The binder covered a mixed surface on its target, a pyridoxamine 5'-phosphate oxidase N-terminal domain-containing protein from Actinomycetes. The site consisted mostly of loops, with short stretches of strand and helix, and offered nonpolar side chains among acidic and basic ones.

Target sequence: MTNWTQFETEAPDLAKAVAARFEAHKHHVLATLRKDGSPRVSGTEIEFYEGALLLGSMVGARKVQDLQRDPRFSLHSNPGHHTMEGGDAKLSGRAEEILGERKQQILAHYPDEIPEAEVFELGLDEVVLTTVDGDHLYVDLWRPGAEVTRFTK

Starting minibinder, 86 residues: SKLLSLFKQKKYKEAIDYFLEEAENFKYIYEKLGDDKKLVKAYVTGFFAAVLYGDEEAESKVIEKARKYLSKDSFARFIEIIIYNL

Predicted starting complex, target first:
Amino acid sequence: MTNWTQFETEAPDLAKAVAARFEAHKHHVLATLRKDGSPRVSGTEIEFYEGALLLGSMVGARKVQDLQRDPRFSLHSNPGHHTMEGGDAKLSGRAEEILGERKQQILAHYPDEIPEAEVFELGLDEVVLTTVDGDHLYVDLWRPGAEVTRFTK
Amino acid sequence: SKLLSLFKQKKYKEAIDYFLEEAENFKYIYEKLGDDKKLVKAYVTGFFAAVLYGDEEAESKVIEKARKYLSKDSFARFIEIIIYNL
Repeated sequence: MTNWTQFETEAPDLAKAVAARFEAHKHHVLATLRKDGSPRVSGTEIEFYEGALLLGSMVGARKVQDLQRDPRFSLHSNPGHHTMEGGDAKLSGRAEEILGERKQQILAHYPDEIPEAEVFELGLDEVVLTTVDGDHLYVDLWRPGAEVTRFTK
Repeated sequence: SKLLSLFKQKKYKEAIDYFLEEAENFKYIYEKLGDDKKLVKAYVTGFFAAVLYGDEEAESKVIEKARKYLSKDSFARFIEIIIYNL
């Protein structure tokens, strides 16, 4: 699994910009797969913790069941202002459930407002950042082991 | 707490019934203690017990109790949690 630390190592400037987009707002949009393969869209929060990008949700939540069945996900940063300030970020990859003592250790660092949560680490297959600077639209693409490719529109 | 114990034992029906009976009392106890997080957690627990049990009428009753008994800030936090953890 390609973790956030590998992304930071391979594309440090892009990782900083993407992290800033996810840190600018609390809530983001997650896509997961239903049992029949159809898409589900749900709101979610994420956390950066010890080089991992984490997603947590309530036990039995539908997005949790989807990821336990099929780990593929896509995550879109909070839709921003129409001026595209800071841009928007999209991540695609595979989630790996965190269990046992590590799960409890992670949960201890966050508000105790949920009776029982499940935690996933988001592994990265592809990262896209879209930004606007003046009259130009930039699309930056990264995949594990590759250099960042920039498309200008 | 008894509510959390019932929830963790997956006794969701019992957790729902206990929560709905005690909803106002949780407000009194936790506001007196100044523990808004535990108050919100109690309401979240009642809601997710209803979700996991599959009782949509109970879900609505929990939201109604939350609107009635929680402060504006605690209600907003309760709503935020249930929306982004479903």

All structures and effects on binding described here were computed rather than measured, and may be mistaken.

At the start, the binder's first and third helices lay against target Met58, Glu113 and Pro115. Its fifth helix ran from target Lys26 and His27 toward Met58 and Lys63, also meeting Glu113 and Ile114. Each round made one or two swaps in the parent sequence, the best design up to that point, and was judged against it.

## Round 1: T45K and R77A

With T45K and R77A, the design ranked worse and was dropped. Binder Thr45 had rested on target Pro115, and binder Arg77 had formed a salt bridge with target Glu113. The variant could not be placed reliably, so its contacts were unknown. Losing the bridge or putting a charge beside proline could each have contributed.

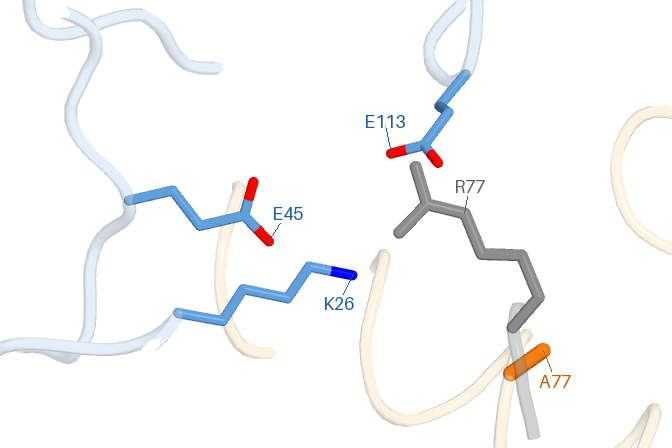
R77A near target Lys26, Glu45 and Glu113, with the old side chain in gray, the new one in orange and target residues in blue. The close-ups each come from a single predicted structure, whose polar contacts are dashed; only those that persist from model to model count as bonds in the text.

## Round 2: I81E and L86H

The calculation strongly disfavored I81E with L86H. Binder Ile81 had lain against target Glu113 and Ile114, while the terminal Leu86 only grazed target Ala61, Arg62 and Lys63. No dependable model of the new complex emerged, but replacing a nonpolar contact with an acid beside Glu113 was a plausible cost.

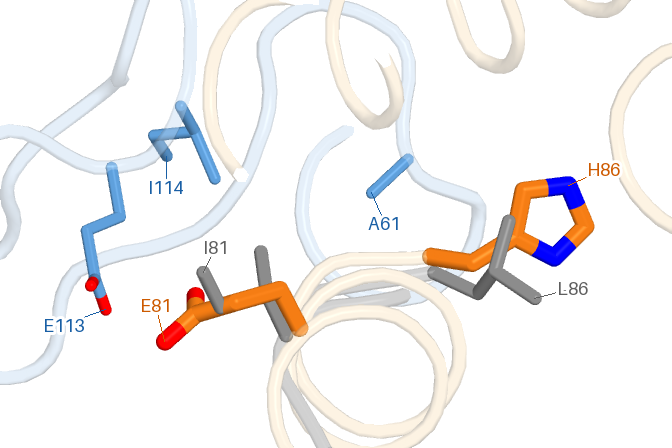
I81E and L86H with target Ala61, Glu113 and Ile114.

## Round 3: K10R

K10R left the ranking essentially unchanged and was not kept. Lys10, in a binder loop, had no lasting contact with the target, and arginine merely brushed target Glu116. Exchanging one positive side chain for another at the rim seemed to matter little.

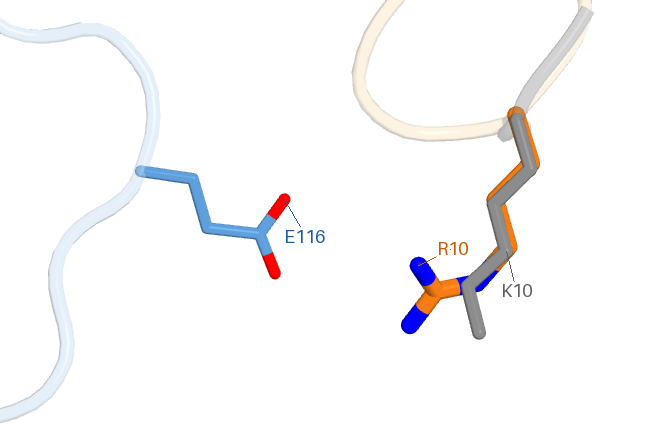
K10R and target Glu116.

## Round 4: L86Y

The L86Y variant was predicted to bind about as well as the parent sequence, which stayed in place. Like leucine, tyrosine at the binder's end only skimmed the target, now at Ser57, Ala61 and Lys63. Binder Asn85 gained contact with target Ile114, without evident benefit.

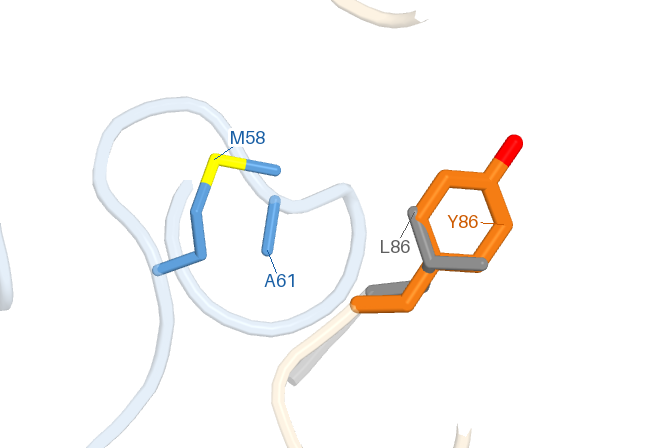
L86Y beside target Met58 and Ala61.

## Round 5: G54D and L86T

Together, G54D and L86T ranked better, and both entered the parent sequence. Binder Thr86 settled against target Met58, where leucine had made only glancing contacts nearby, and binder Phe48 added contact with target Pro115. Position 54, in a binder loop, had no consistent partner before or after. The contacts suggested a better-seated chain end, but neither swap was tested alone.

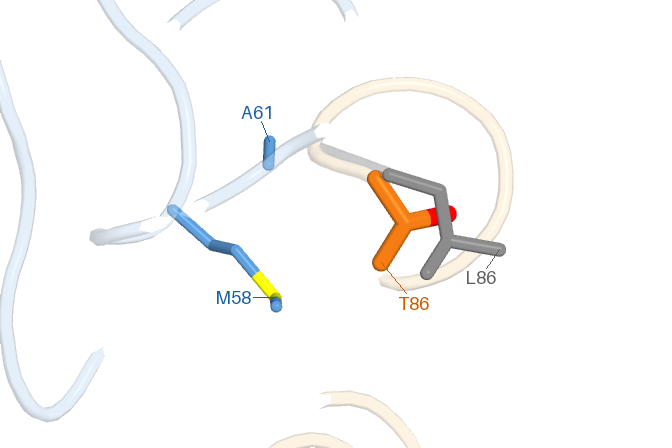
L86T beside target Met58 and Ala61.

## Round 6: L4F and Y84Q

The pair L4F and Y84Q was predicted to bind far worse. Phenylalanine at binder position 4 lost leucine's contact with target Pro115. Binder Gln84 kept tyrosine's contacts with target His27, Gly43, Thr44 and Lys63, and even added a hydrogen bond to the Thr44 backbone. That bond apparently could not make up for losing the aromatic ring, the leucine contact or both.

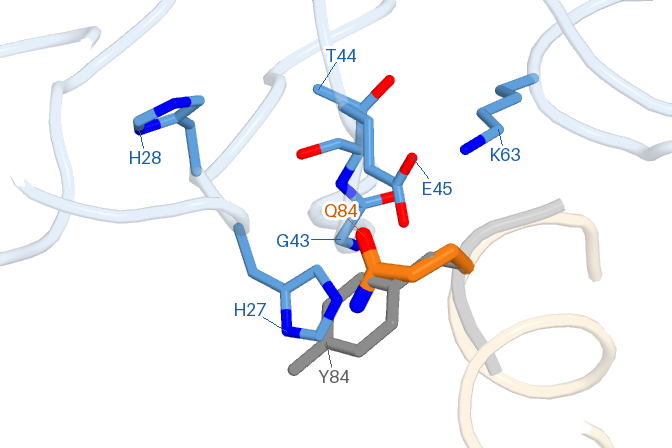
Y84Q among target His27, Gly43, Thr44 and Lys63.

## Round 7: R77K

R77K ranked level with the parent sequence and was not adopted. Lysine preserved the salt bridge to target Glu113 and remained near the like charge of target Lys26. Nearby packing shifted, with target Ile114 meeting binder Val44 in place of Ile81. Either positive residue appeared adequate in this setting.

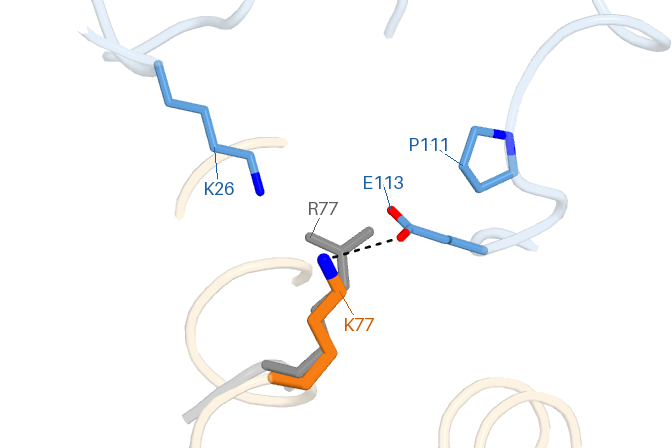
R77K with target Lys26, Pro111 and Glu113.

## Round 8: E22N and N85G

E22N combined with N85G was disfavored by the calculation. Position 22, in the binder's second helix, engaged no target residue in either form. Glycine at binder position 85 retained the main-chain hydrogen bond with target Met58 but lost the one to target Ser57. Its flexibility may have loosened the end of the helix, though an indirect effect of E22N remained possible.

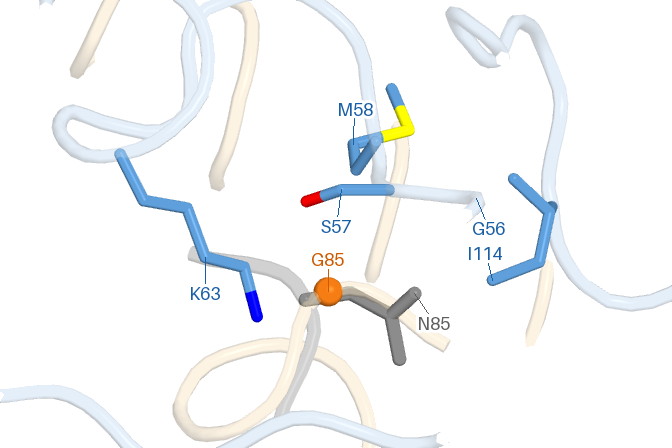
N85G near target Ser57, Met58 and Ile114.

## Round 9: L52P and E80D

Swapping in L52P and E80D gave a worse ranking. Binder Leu52 had covered target Met58 and Gly60, whereas proline, which also tends to disrupt helices, scarcely reached target Val59. The shorter Asp80 kept the salt bridge to target Lys26 but lost glutamate's packing there and its packing and hydrogen bond with target His27. New salt bridges elsewhere did not rescue the design.

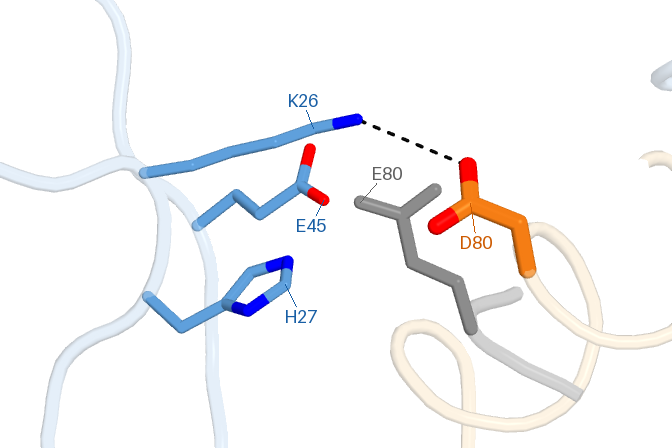
E80D with target Lys26, His27 and Glu45.

## Round 10: V40W and I81K

The design carrying V40W and I81K was predicted to bind worse. Binder Trp40 touched target Glu113, as valine had. Binder Lys81 formed salt bridges with target Glu45 and Glu113, but left target Ile114 and approached the positive Lys26. Binder Arg77 also lost its own bridge to Glu113, suggesting that the added charge competed with an existing pairing.

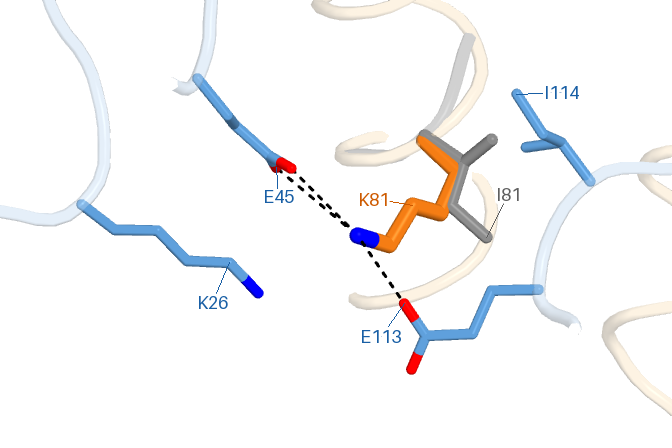
I81K among target Lys26, Glu45, Glu113 and Ile114.

## Round 11: K37Y and K41W

K37Y and K41W, both in the third helix, ranked far worse. Binder Lys37 had leaned on target Glu113. Binder Lys41 had lain along target Asp112, Glu113 and Pro115, forming a salt bridge with Asp112 and a hydrogen bond to its backbone. The variant's placement was too uncertain to interpret, but bulky neutral rings probably suited this acidic loop less well than lysines.

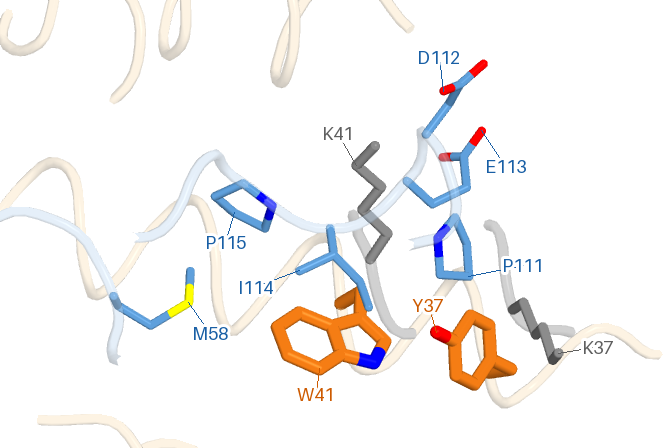
K37Y and K41W by target Asp112, Glu113, Ile114 and Pro115.

## Round 12: K41Y and L52Q

Pairing K41Y with L52Q was heavily disfavored. Binder Tyr41 spread across the target loop from Asp112 to Pro115, without lysine's salt bridge or hydrogen bond. Binder Gln52 traded packing on target Met58 and Gly60 for contact with Val59, including a hydrogen bond to its backbone. Binder Ile81 also came away from target Glu113 and Ile114, so both polar and nonpolar losses may have counted.

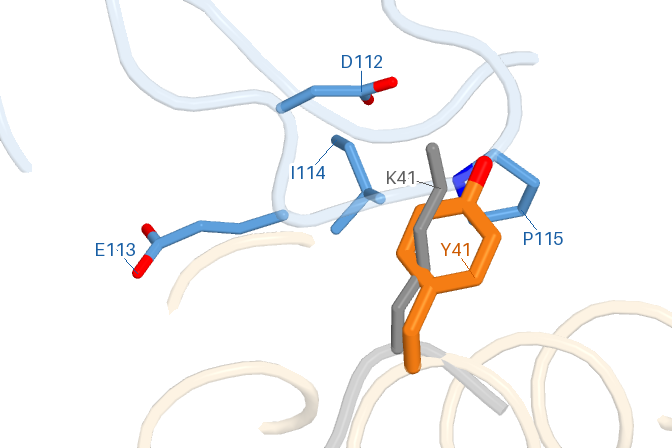
K41Y along the target loop from Asp112 to Pro115.

## Round 13: R77K and N85Q

R77K plus N85Q ranked worse than the parent sequence. Binder Lys77 still paired with target Glu113. Binder Gln85 reached target Ile114 and kept its backbone hydrogen bond to Ser57, but lost the one with Met58, while binder Ile81 left Ile114. Since R77K alone had been neutral, the result pointed to glutamine in this background, or to the combination.

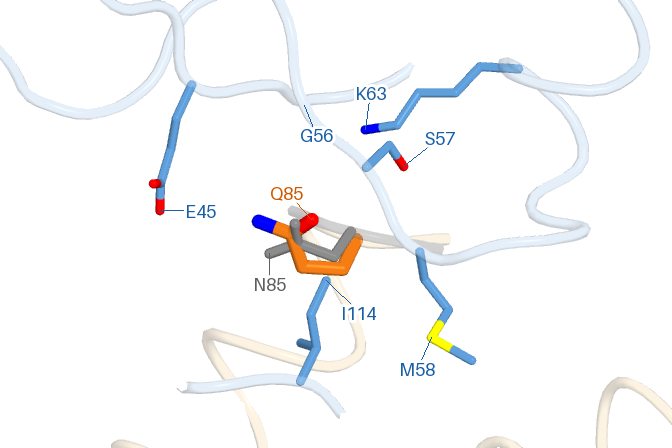
N85Q near target Ser57, Met58 and Ile114.

## Round 14: F7Y

The single swap F7Y was predicted to bind better and joined the parent sequence. In the binder's first helix, Phe7 had touched target Val59 and Pro115, and tyrosine retained only Pro115. Elsewhere, binder Lys37 gained contact with target Asp112, and binder Arg77 with target Glu113. The added hydroxyl showed no hydrogen bond to the target, so the local contacts did not explain the gain.

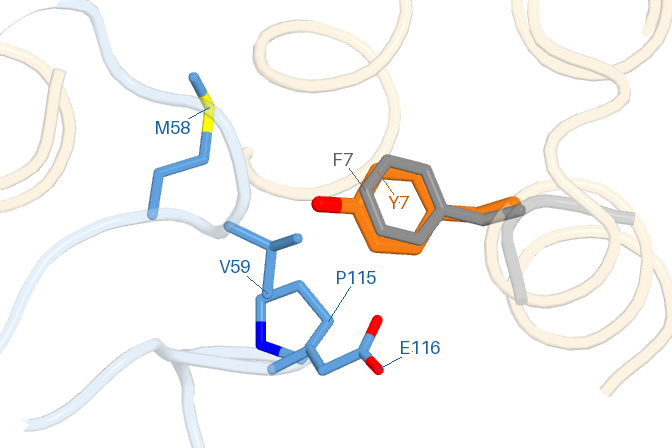
F7Y with target Met58, Val59, Pro115 and Glu116.

## Round 15: Y53T and T86L

Y53T with the reversion T86L ranked far worse. Binder position 53 had no stable target contact in either form, and leucine at binder position 86 met target Met58 just as threonine had. The contacts left this drop unexplained. Threonine's poor fit to helices might have unsettled the third helix.

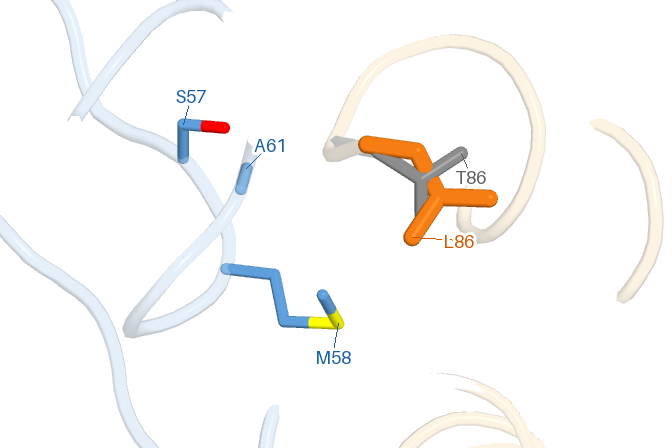
T86L beside target Ser57, Met58 and Ala61.

## Round 16: K37S and I83N

The calculation disfavored K37S together with I83N. Binder Lys37 had stretched along target Asp112 and Glu113, which serine hardly reached, and binder Asn83 lost isoleucine's faint contact with target Gly43. Binder Lys41 gained a salt bridge to Asp112 but left target Pro115. Thinner coverage of the acidic loop was one possible cause, and a less stable fifth helix another.

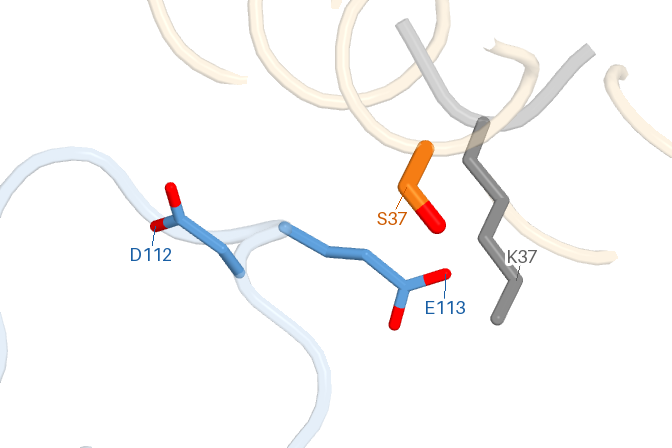
K37S next to target Asp112 and Glu113.

## Round 17: E80Y and N85F

With E80Y and N85F, predicted binding was far worse. Binder Tyr80 stayed against target His27 and hydrogen-bonded to target Glu45, but gave up the salt bridge to Lys26 and the hydrogen bond to His27. Binder Phe85 kept its backbone bonds and added packing against target Gly56, Ser57, Tyr110 and Ile114. Losing glutamate's polar contacts was a likely cost, although the ring at 85 could also have fitted poorly.

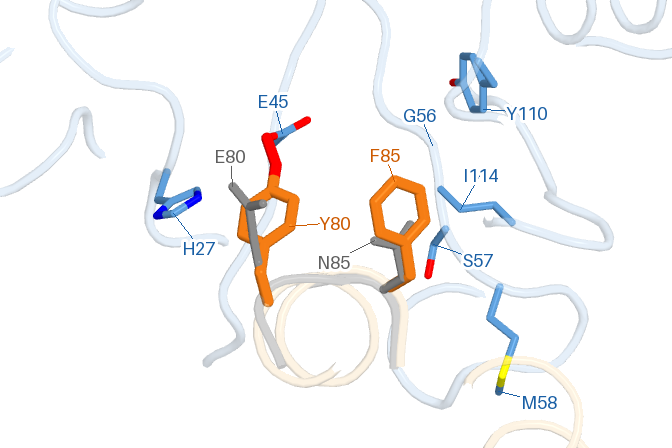
E80Y and N85F with target His27, Glu45, Ser57, Tyr110 and Ile114.

## Round 18: R77K and E80Y

Combining R77K and E80Y ranked far worse. Binder Tyr80 held only target His27, and binder Lys77 no longer engaged the target. Binder Lys37 and Val40 also withdrew from the acidic loop. R77K had been neutral in an earlier parent sequence and both E80Y designs fell steeply, which implicated the loss of Glu80.

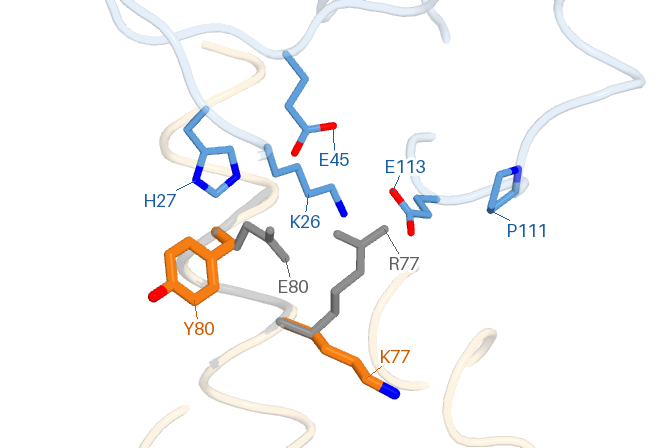
R77K and E80Y with target Lys26, His27, Glu45 and Glu113.

## Round 19: F47M and N85Q

F47M with N85Q was favored by the calculation, and both swaps were kept. Binder Gln85 preserved the backbone hydrogen bonds to target Ser57 and Met58, while adding a hydrogen bond to target Tyr110 and packing against Ile114. Binder Asp54 also paired with target Arg62. Position 47, in the binder's third helix, made no sustained target contact with either side chain.

In round 13, the same glutamine had lacked the bonds to Met58 and Tyr110. Its value therefore seemed to depend on the rest of the binder, which differed here at positions 7, 47 and 77, and the gain could not be assigned to one swap.

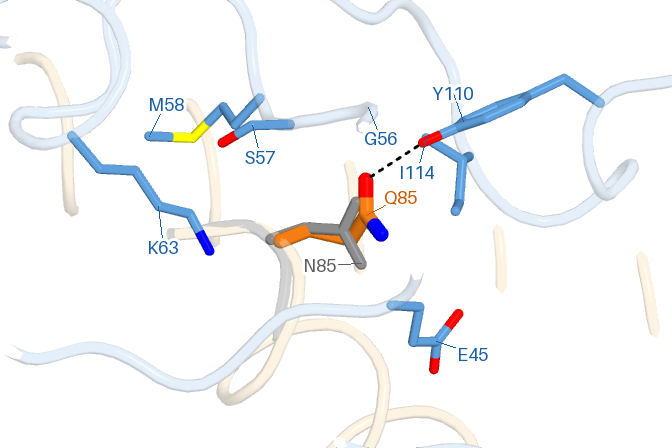
N85Q among target Ser57, Met58, Tyr110 and Ile114.

## The resulting design

The round 19 design was the best overall. It carried F7Y, F47M, G54D, N85Q and L86T, ranked far better than the start, and had a confidently predicted interface.

Final sequence: SKLLSLYKQKKYKEAIDYFLEEAENFKYIYEKLGDDKKLVKAYVTGMFAAVLYDDEEAESKVIEKARKYLSKDSFARFIEIIIYQT

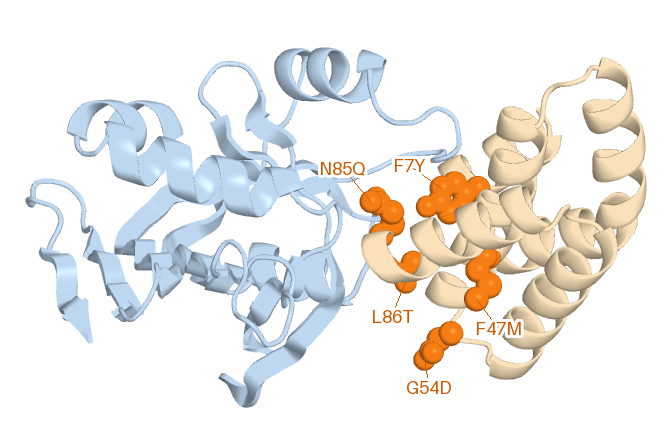
The final complex, with the target in pale blue, the binder in pale orange and side chains that differ from the start as orange spheres.

## What the target wants from a binder

The predictions favored nonpolar cover over target Met58, Ile114 and Pro115. Binder Leu4, Tyr7 and Phe48 covered the proline, Phe48, Val51, Leu52 and Thr86 the methionine, and Ile81 the isoleucine. Tyrosine over phenylalanine at position 7 was the only gain traced to a single swap.

Beside target Asp112 and Glu113, the favored designs kept long positive side chains at binder positions 37, 41 and 77. They also kept binder Glu80, which reached both target Lys26 and His27, and the ring of binder Tyr84 against target His27 and Gly43. At binder position 85, they had an amide residue whose backbone bonded to both target Ser57 and Met58, with glutamine favored only in the setting where it also reached target Tyr110. Binder Asp54 offered a partner for target Arg62.

The changes to avoid were inferred from paired swaps, so each is tentative. On the binder, the predictions disfavored a charge at 81, aromatic rings in place of the lysines at 37 and 41, a shorter or aromatic residue at 80, glycine at 85, and the tested replacements of Leu4, Leu52 and Tyr84. New hydrogen bonds and salt bridges were generally favored only when the existing packing and charge pairs survived alongside them.